# Side-chain variants of a minibinder against a YhgA-like domain

The site on this putative transposase, a YhgA-like domain-containing protein from Enterobacteriaceae, poses a problem of mixed chemistry. Its helices present leucines, an isoleucine and a tyrosine among glutamines, threonines and basic residues, so a binder must cover nonpolar surface while accommodating polar neighbors.

Target sequence: MTHRSMAALTLLQKHIHQRDIATLTDQLVTLLMADTLSSPLVMTLIQYLIQAGESADSEAFVRELAQRVPQHGDALMTIAQQLEQKGIEKGIEKGIQLGEQRGIEKGRYEGGREATLKIARTMLQNGIDSSTVMKMTGLTEDDLAQIRH

Starting minibinder, 82 residues: GAIQRFFRSARKAIRRVRRSGRFTPDDRREFSRLVDEAILFLIDMAEADAAGEPEGDPAERRADRRDIQENLAALLEIPLNN

A model of the two together, with the target as the first chain:
């Protein structure tokens, strides 16, 4: 402590959010194993440290702390479980959004096909031969057969 | 020394926010810096204890650790309520 100034401590603090998480984990294990912090303070401190992090990285970090610091294991596992639930909820939301987008794209494809069939029907009604209709619309002979019914 | 300057800075910042009833972006930045300082002091003390090399009078050391923890709790609590 005597070899560190407040300026040196301030410079080190600028790197806490940029530090290798493995180095921070070892230092936190040492602090938490000293068993001088109440469980509510531990929970609040850990929540402060992970607030800007990705849920998966933060969950792994918190699970490692829980494993290495048994006296706060229940409190830390509660945080890890909350992060896991958030990850599951985000995955469900993303899956719903992707399913909606896929449904919109399929609807646009099916709508485009219906419009093409209408054009083909009009061309046949105006006396254009089936070979020319297929060439111009890209429809198959099976497609044209379905139009006539 | 360094720890006494931390105590003065933390107490001043906490009192200012409590008196004003406001928590500005400048206050949030200062609180974050003070939280980081408190964490580093506690880590340093824990590492020294684990190495069997604690410095200073044991009673003063325990009092300082307790005071850092109390300031840390306040520094963390105030942003949660804002």
């Amino acid at each position: 402590m005597t070899h560190r100034s407040m300026a040196a401590l301030t410079l080190l603090q600028k790197h806490i959010h940029q530090r290798d998480i493995a180095t921070l984990t070892d230092q936190l294990v040492t602090l938490l194993m000293a068993d001088t912090l109440s469980s509510p303070l531990v929970m609040t401190l850990i929540q402060y440290l992970i607030q800007a992090g990705e849920s998966a990285d933060s969950e792994a970090f918190v699970r490692e702390l829980a494993q290495r610091v048994p006296q706060h294991g229940d409190a830390l596992m509660t945080i890890a479980q909350q992060l896991e639930q958030k990850g599951i909820e985000k995955g469900i939301e993303k899956g719903i959004q992707l399913g909606e987008q896929r449904g919109i794209e399929k609807g646009r494809y099916e709508g485009g096909r219906e419009a093409t069939l209408k054009i083909a029907r009009t061309m046949l009604q105006n006396g254009i031969d089936s070979s020319t209709v297929m060439k111009m619309t890209g429809l198959t002979e099976d497609d044209l057969a379905q139009i006539r019914h | 020394g360094a720890i006494q300057r931390f105590f003065r800075s933390a107490r001043k910042a906490i009192r200012r926010v409590r008196r004003s009833g406001r928590f500005t972006p400048d206050d949030r930045r200062e609180f974050s810096r003070l939280v980081d300082e408190a964490i580093l002091f506690l880590i340093d003390m824990a590492e020294a204890d684990a190495a069997g090399e604690p410095e200073g009078d044991p009673a003063e050391r325990r009092a300082d650790r307790r005071d850092i923890q109390e300031n840390l709790a306040a520094l963390l609590e105030i942003p949660l309520n804002n």

All structures and binding changes described here are computed predictions, not measurements. Each variant is compared with the working design, the best one up to that point. Mutations are always in the binder, and target residues are labeled as such.

## 1. V35Y and D36M

The pair V35Y and D36M is predicted to be severely damaging. In the starting design, these helix 2 residues both meet target Y48: V35 rests against it, while D36 hydrogen bonds to it and also touches target I16. The variant has no reliably modelled placement, so its contacts cannot be read. Added bulk and the removal of a hydrogen-bond acceptor are both plausible causes.

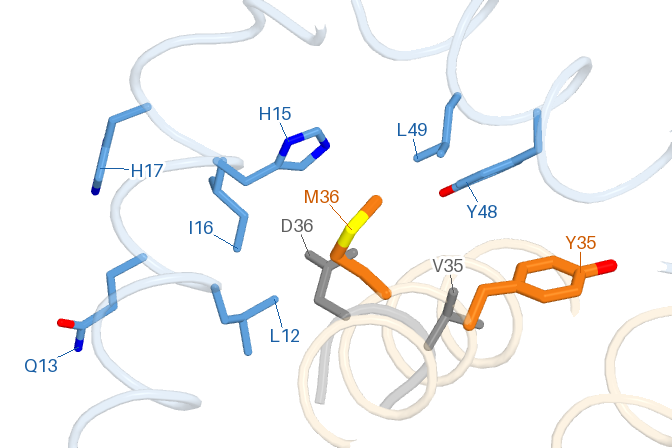
V35Y and D36M near target I16, Y48 and L49, with old side chains in gray, new ones in orange and target residues in blue. Each close-up shows one of several predicted models, with close polar atoms joined by dashes; a bond that most other predictions lack is treated as absent in the text.

## 2. P79L

P79L is favored by the calculation and enters the working design. Proline at this helix 3 position makes no consistent contact, whereas leucine reaches target Y48. The gain probably comes from covering more of the aromatic ring, although replacing proline may also make the helix more regular.

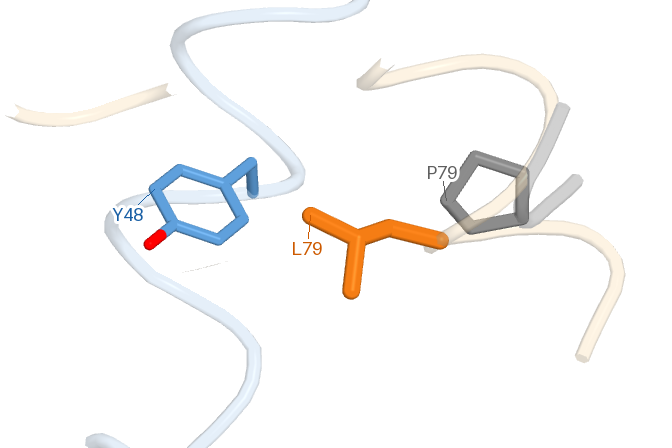
P79L beside target Y48.

## 3. V35A and Q69I

With V35A and Q69I, predicted binding is stronger, and both are carried forward. On helix 3, Q69 hydrogen bonds to the backbone of target T36; I69 instead lies against target T36 and L37, a loop segment whose methyl groups suit a nonpolar partner. The smaller A35 still touches target Y48, and I39 now reaches that residue too. A73 replaces L72 against target L41. Either mutation, or both, could account for the gain.

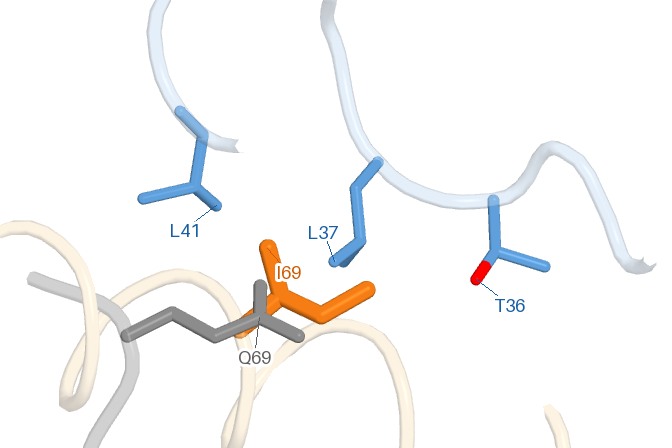
Q69I with target T36, L37 and L41.

## 4. D36L and E37R

Combining D36L with E37R is predicted to be deleterious, and the pair is set aside. L36 gives up the hydrogen bond to target Y48 and contacts target L11 and L12. S32 and I39 also lose their hold on that tyrosine, and new contacts with target L12, H15 and Q27 apparently do not compensate. Position 37 has no steady partner before or after, which casts suspicion on D36L without isolating it.

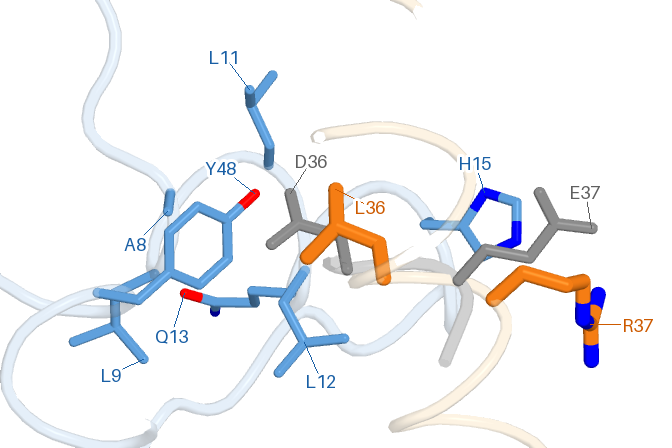
D36L and E37R with target L11, L12, H15 and Y48.

## 5. D36M

D36M alone is disfavored by the calculation. Methionine finds nonpolar partners in target L12 and L49, but the hydrogen bond from position 36 to target Y48 disappears, as does the packing of A35 and I39 against that ring. The aspartate, which is retained, seems to help seat the tyrosine against helix 2.

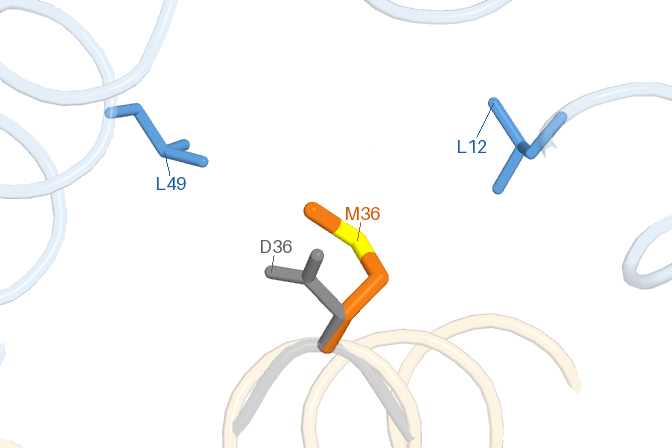
D36M near target L12 and L49, with the previous binder superimposed on the new pose.

## 6. A35M

Predicted binding is weaker with A35M, so alanine stays. Both side chains touch target Y48, but in the variant E47 parts from target T30 and A73 from target L41. Methionine gains no new partner, and these remote losses suggest that its bulk shifts the way the binder sits.

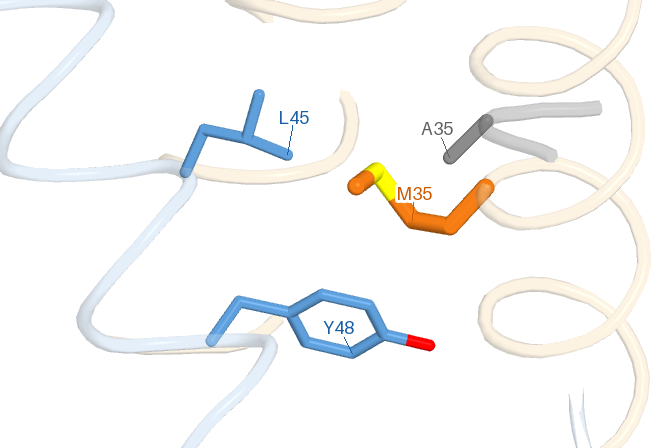
A35M beside target L45 and Y48.

## 7. E37Q

E37Q is predicted to be advantageous and joins the working design. Neither glutamate nor glutamine at this helix 2 position contacts the target consistently. The mutation removes a negative charge while preserving size, but the contacts do not explain the result.

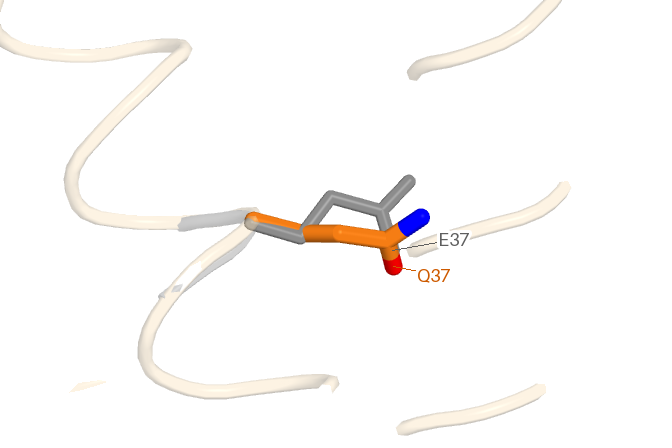
E37Q, with the previous binder superimposed on the new pose and no target residue near enough to show.

## 8. L79Y

The calculation disfavors L79Y, and leucine is kept. Tyrosine meets target Y48 just as leucine does. Elsewhere, S32 gains a hydrogen bond to target Y48, while E47 loses its salt bridge to target R4. The larger, more polar ring may fit less comfortably here, although any link to the lost salt bridge would be indirect.

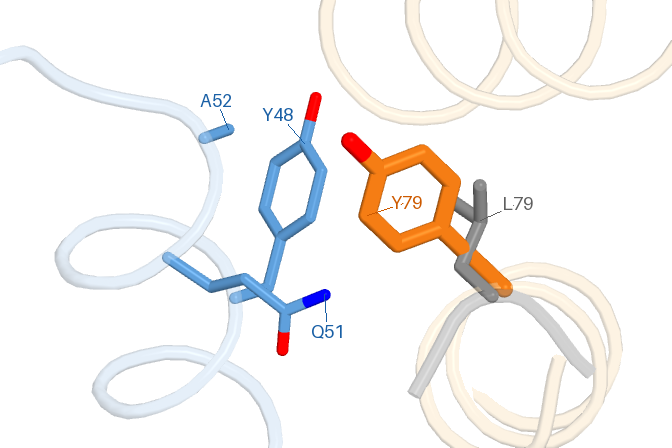
L79Y with target Y48, Q51 and A52.

## 9. D44E and D67A

Together, D44E and D67A weaken predicted binding, and neither is adopted. D44 on helix 2 sits against target M1 and L9, whereas the longer E44 has no steady partner despite its identical charge. The salt bridges from D36 to target R19 and from E47 to target R4 are lost, along with the contact between I43 and target L12. Position 67 on helix 3 stays out of the interface, so D44E is the likelier cause, though an effect of D67A on the binder's fold is not excluded.

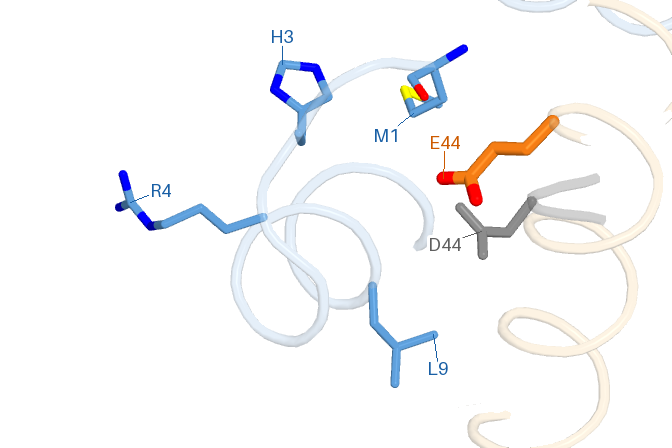
D44E with target M1, H3, R4 and L9.

## 10. L40Q and L76A

The variant carrying L40Q and L76A is strongly disfavored by the calculation. In the working design, L40 on helix 2 nestles among target L12, Q13 and I16, and L76 on helix 3 covers target T44, L45 and Y48. No dependable arrangement of the complex emerges for the variant. Making one leucine polar and truncating the other plausibly weakens two nonpolar patches at once, but their shares cannot be separated here.

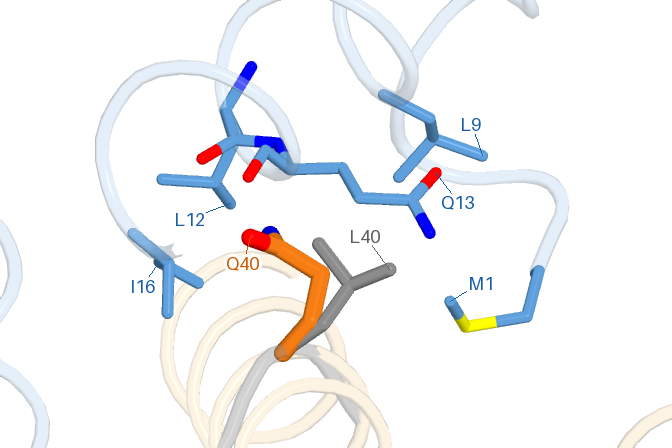
L40Q near target L12, Q13 and I16, with the variant superimposed on the earlier design's pose.

## 11. S32M and L76P

Predicted binding is much weaker with S32M and L76P. Position 32 on helix 2 keeps its hydrogen bond to target Y48, which uses the binder's backbone. P76 also remains against target Y48 but no longer reaches target T44 or L45, and I43 and E47 lose contacts farther away. Proline lacks a backbone NH and may distort helix 3, making it the more probable culprit in this pair.

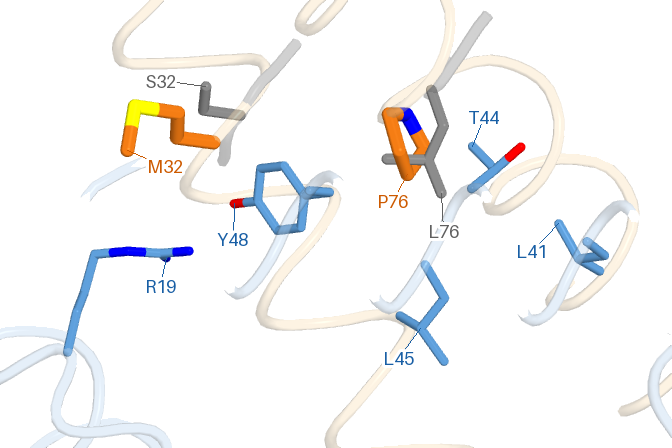
S32M and L76P with target R19, L41, T44, L45 and Y48.

## 12. L76A

On its own, L76A is predicted to be highly deleterious. Alanine only grazes target T44 and Y48 and misses target L45 altogether. Along the same helix, I69 loses target T36 and A73 loses target L41. Since alanine favors helices, the penalty most likely reflects the missing nonpolar volume. This mutation is enough for a large predicted loss without L40Q, and L76 stays in the working design.

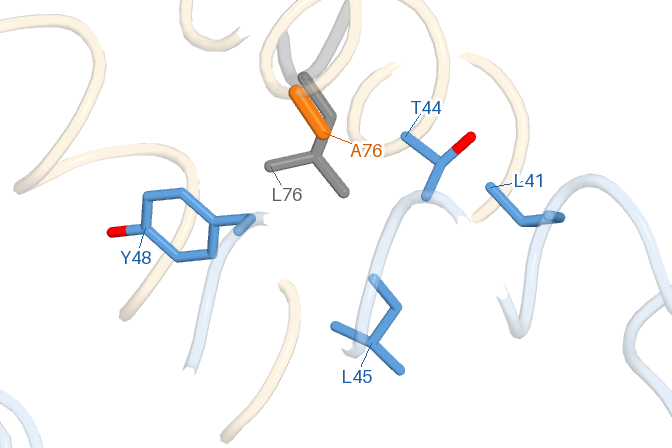
L76A with target L41, T44, L45 and Y48.

## 13. D36Q and L80T

The calculation heavily disfavors D36Q combined with L80T. Q36 touches target L12 and I16 but makes neither the aspartate's salt bridge to target R19 nor its hydrogen bond to target Y48. On helix 3, L80 lies against target T44 and Y48, whereas T80 only brushes the threonine. S32, A35 and I39 also disengage from target Y48. The tyrosine thus loses partners on both helices, which may explain the size of the effect.

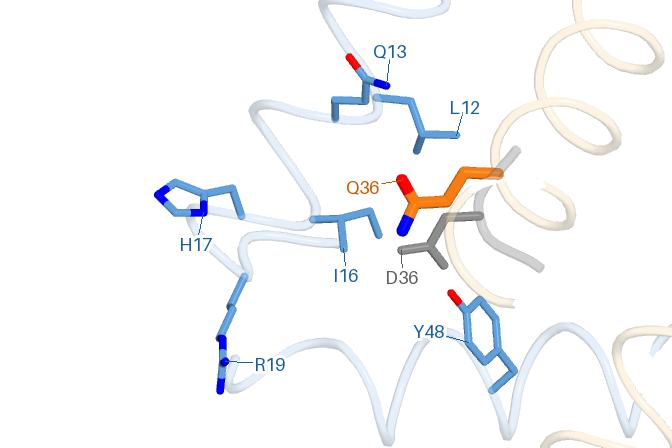
D36Q with target L12, I16, R19 and Y48.

## 14. L40F

L40F is predicted to be damaging. Phenylalanine keeps contact with target L12 and adds target L9, but leaves target Q13 and I16. Both side chains are hydrophobic, so shape is the probable issue: a flat, rigid ring seems unable to follow the surface that the branched leucine fits.

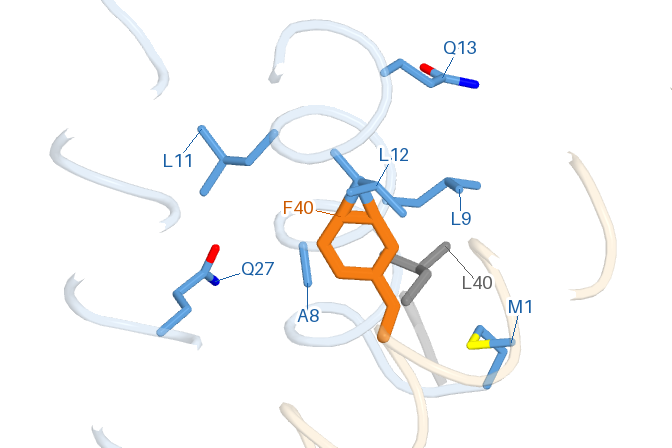
L40F among target M1, L9, L12 and Q13.

## 15. I39M and A48L

Introducing I39M and A48L, both on helix 2, makes predicted binding far weaker. M39 keeps target L45 but exchanges target Y48 for target I16 and L49. Binder A48 touches target H3, a contact that the larger leucine does not sustain. The salt bridge from D36 to target R19 also goes, as does the packing of I43 on target L12. Either longer side chain could be displacing the helix, and neither is kept.

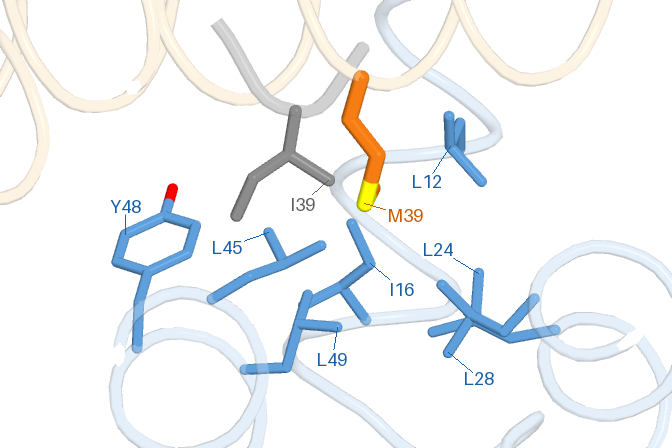
I39M among target I16, L45, Y48 and L49.

## 16. S32F

S32F is disfavored by the calculation. Phenylalanine settles against target Y48, but the backbone hydrogen bond to that residue is lost, together with the salt bridge from D36 to target R19. New contacts from L40 to target L9 and from D44 to target S5 appear insufficient to offset this. Aromatic packing seems a poor substitute for the polar links at this edge of the site.

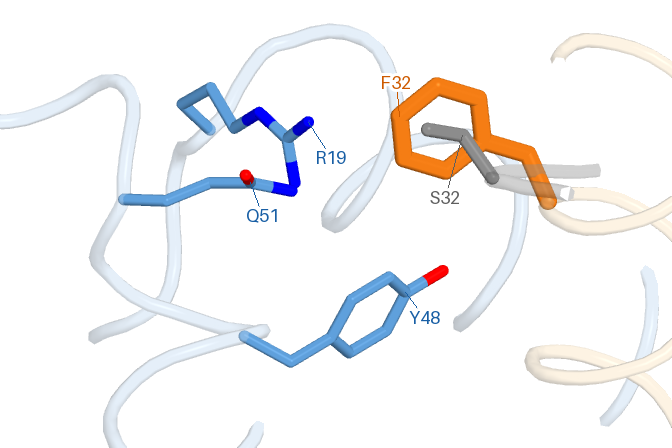
S32F with target R19, Y48 and Q51.

## 17. L40V

With L40V, predicted binding is weaker, and the working design stands. The shorter valine touches target L12 and Q13 but not target I16. I39 picks up that contact, and D44 and E55 form new polar links to target R4 and H3, respectively. Reduced reach probably outweighs these additions, and valine's lower helix propensity may contribute.

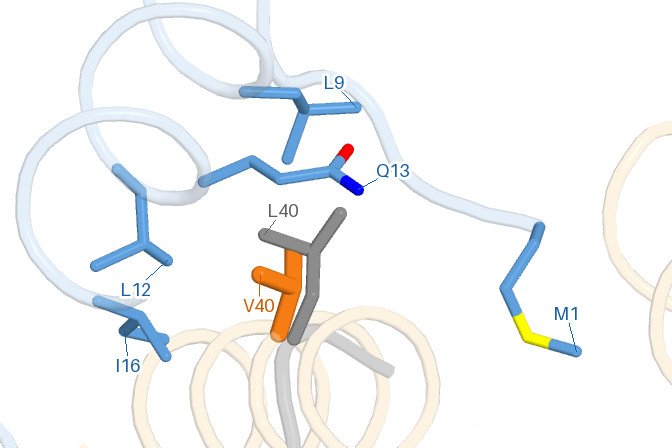
L40V with target L9, L12, Q13 and I16.

## The final design and what the target wants

The best design overall carries V35A, E37Q, Q69I and P79L. Its predicted binding is much stronger than that of the starting design, and its interface is modelled with confidence.

Final sequence: GAIQRFFRSARKAIRRVRRSGRFTPDDRREFSRLADQAILFLIDMAEADAAGEPEGDPAERRADRRDIIENLAALLEILLNN

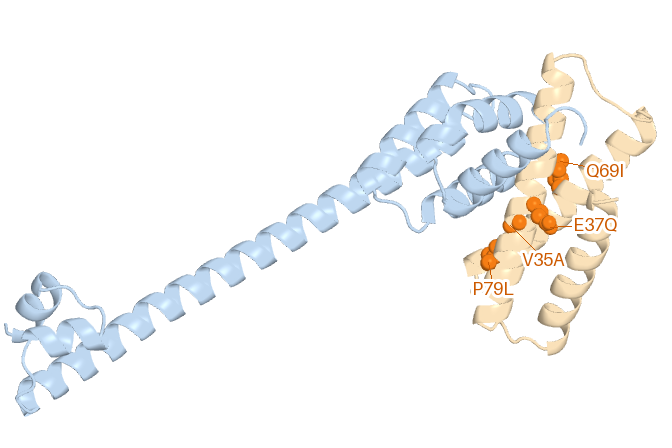
The whole final complex, with the target in pale blue, the binder in pale orange and side chains that differ from the start as orange spheres.

The predictions favor a binder that surrounds target Y48 from two helices. A35, I39, L76, L79 and L80 supply aliphatic packing, while D36 and the backbone of S32 supply hydrogen bonds, and D36 also pairs with target R19. Single mutations support leucine at 76 against target T44, L45 and Y48, and leucine at 40 against target L12, Q13 and I16. They likewise support aspartate at 36, leucine at 79, small residues at 32 and 35, and glutamine over glutamate at 37.

Around this core, the modelled interface places L42, I43 and A46 on target L31, I69 on target T36 and L37, D44 on target M1 and L9, and E47 opposite target R4, although none of these is tested alone. The calculation disfavors truncating L76, resizing L40, making position 36 nonpolar, and adding bulk at 32, 35 or 79. It prefers closely fitted aliphatic side chains that leave the polar links to target Y48 and R19 intact.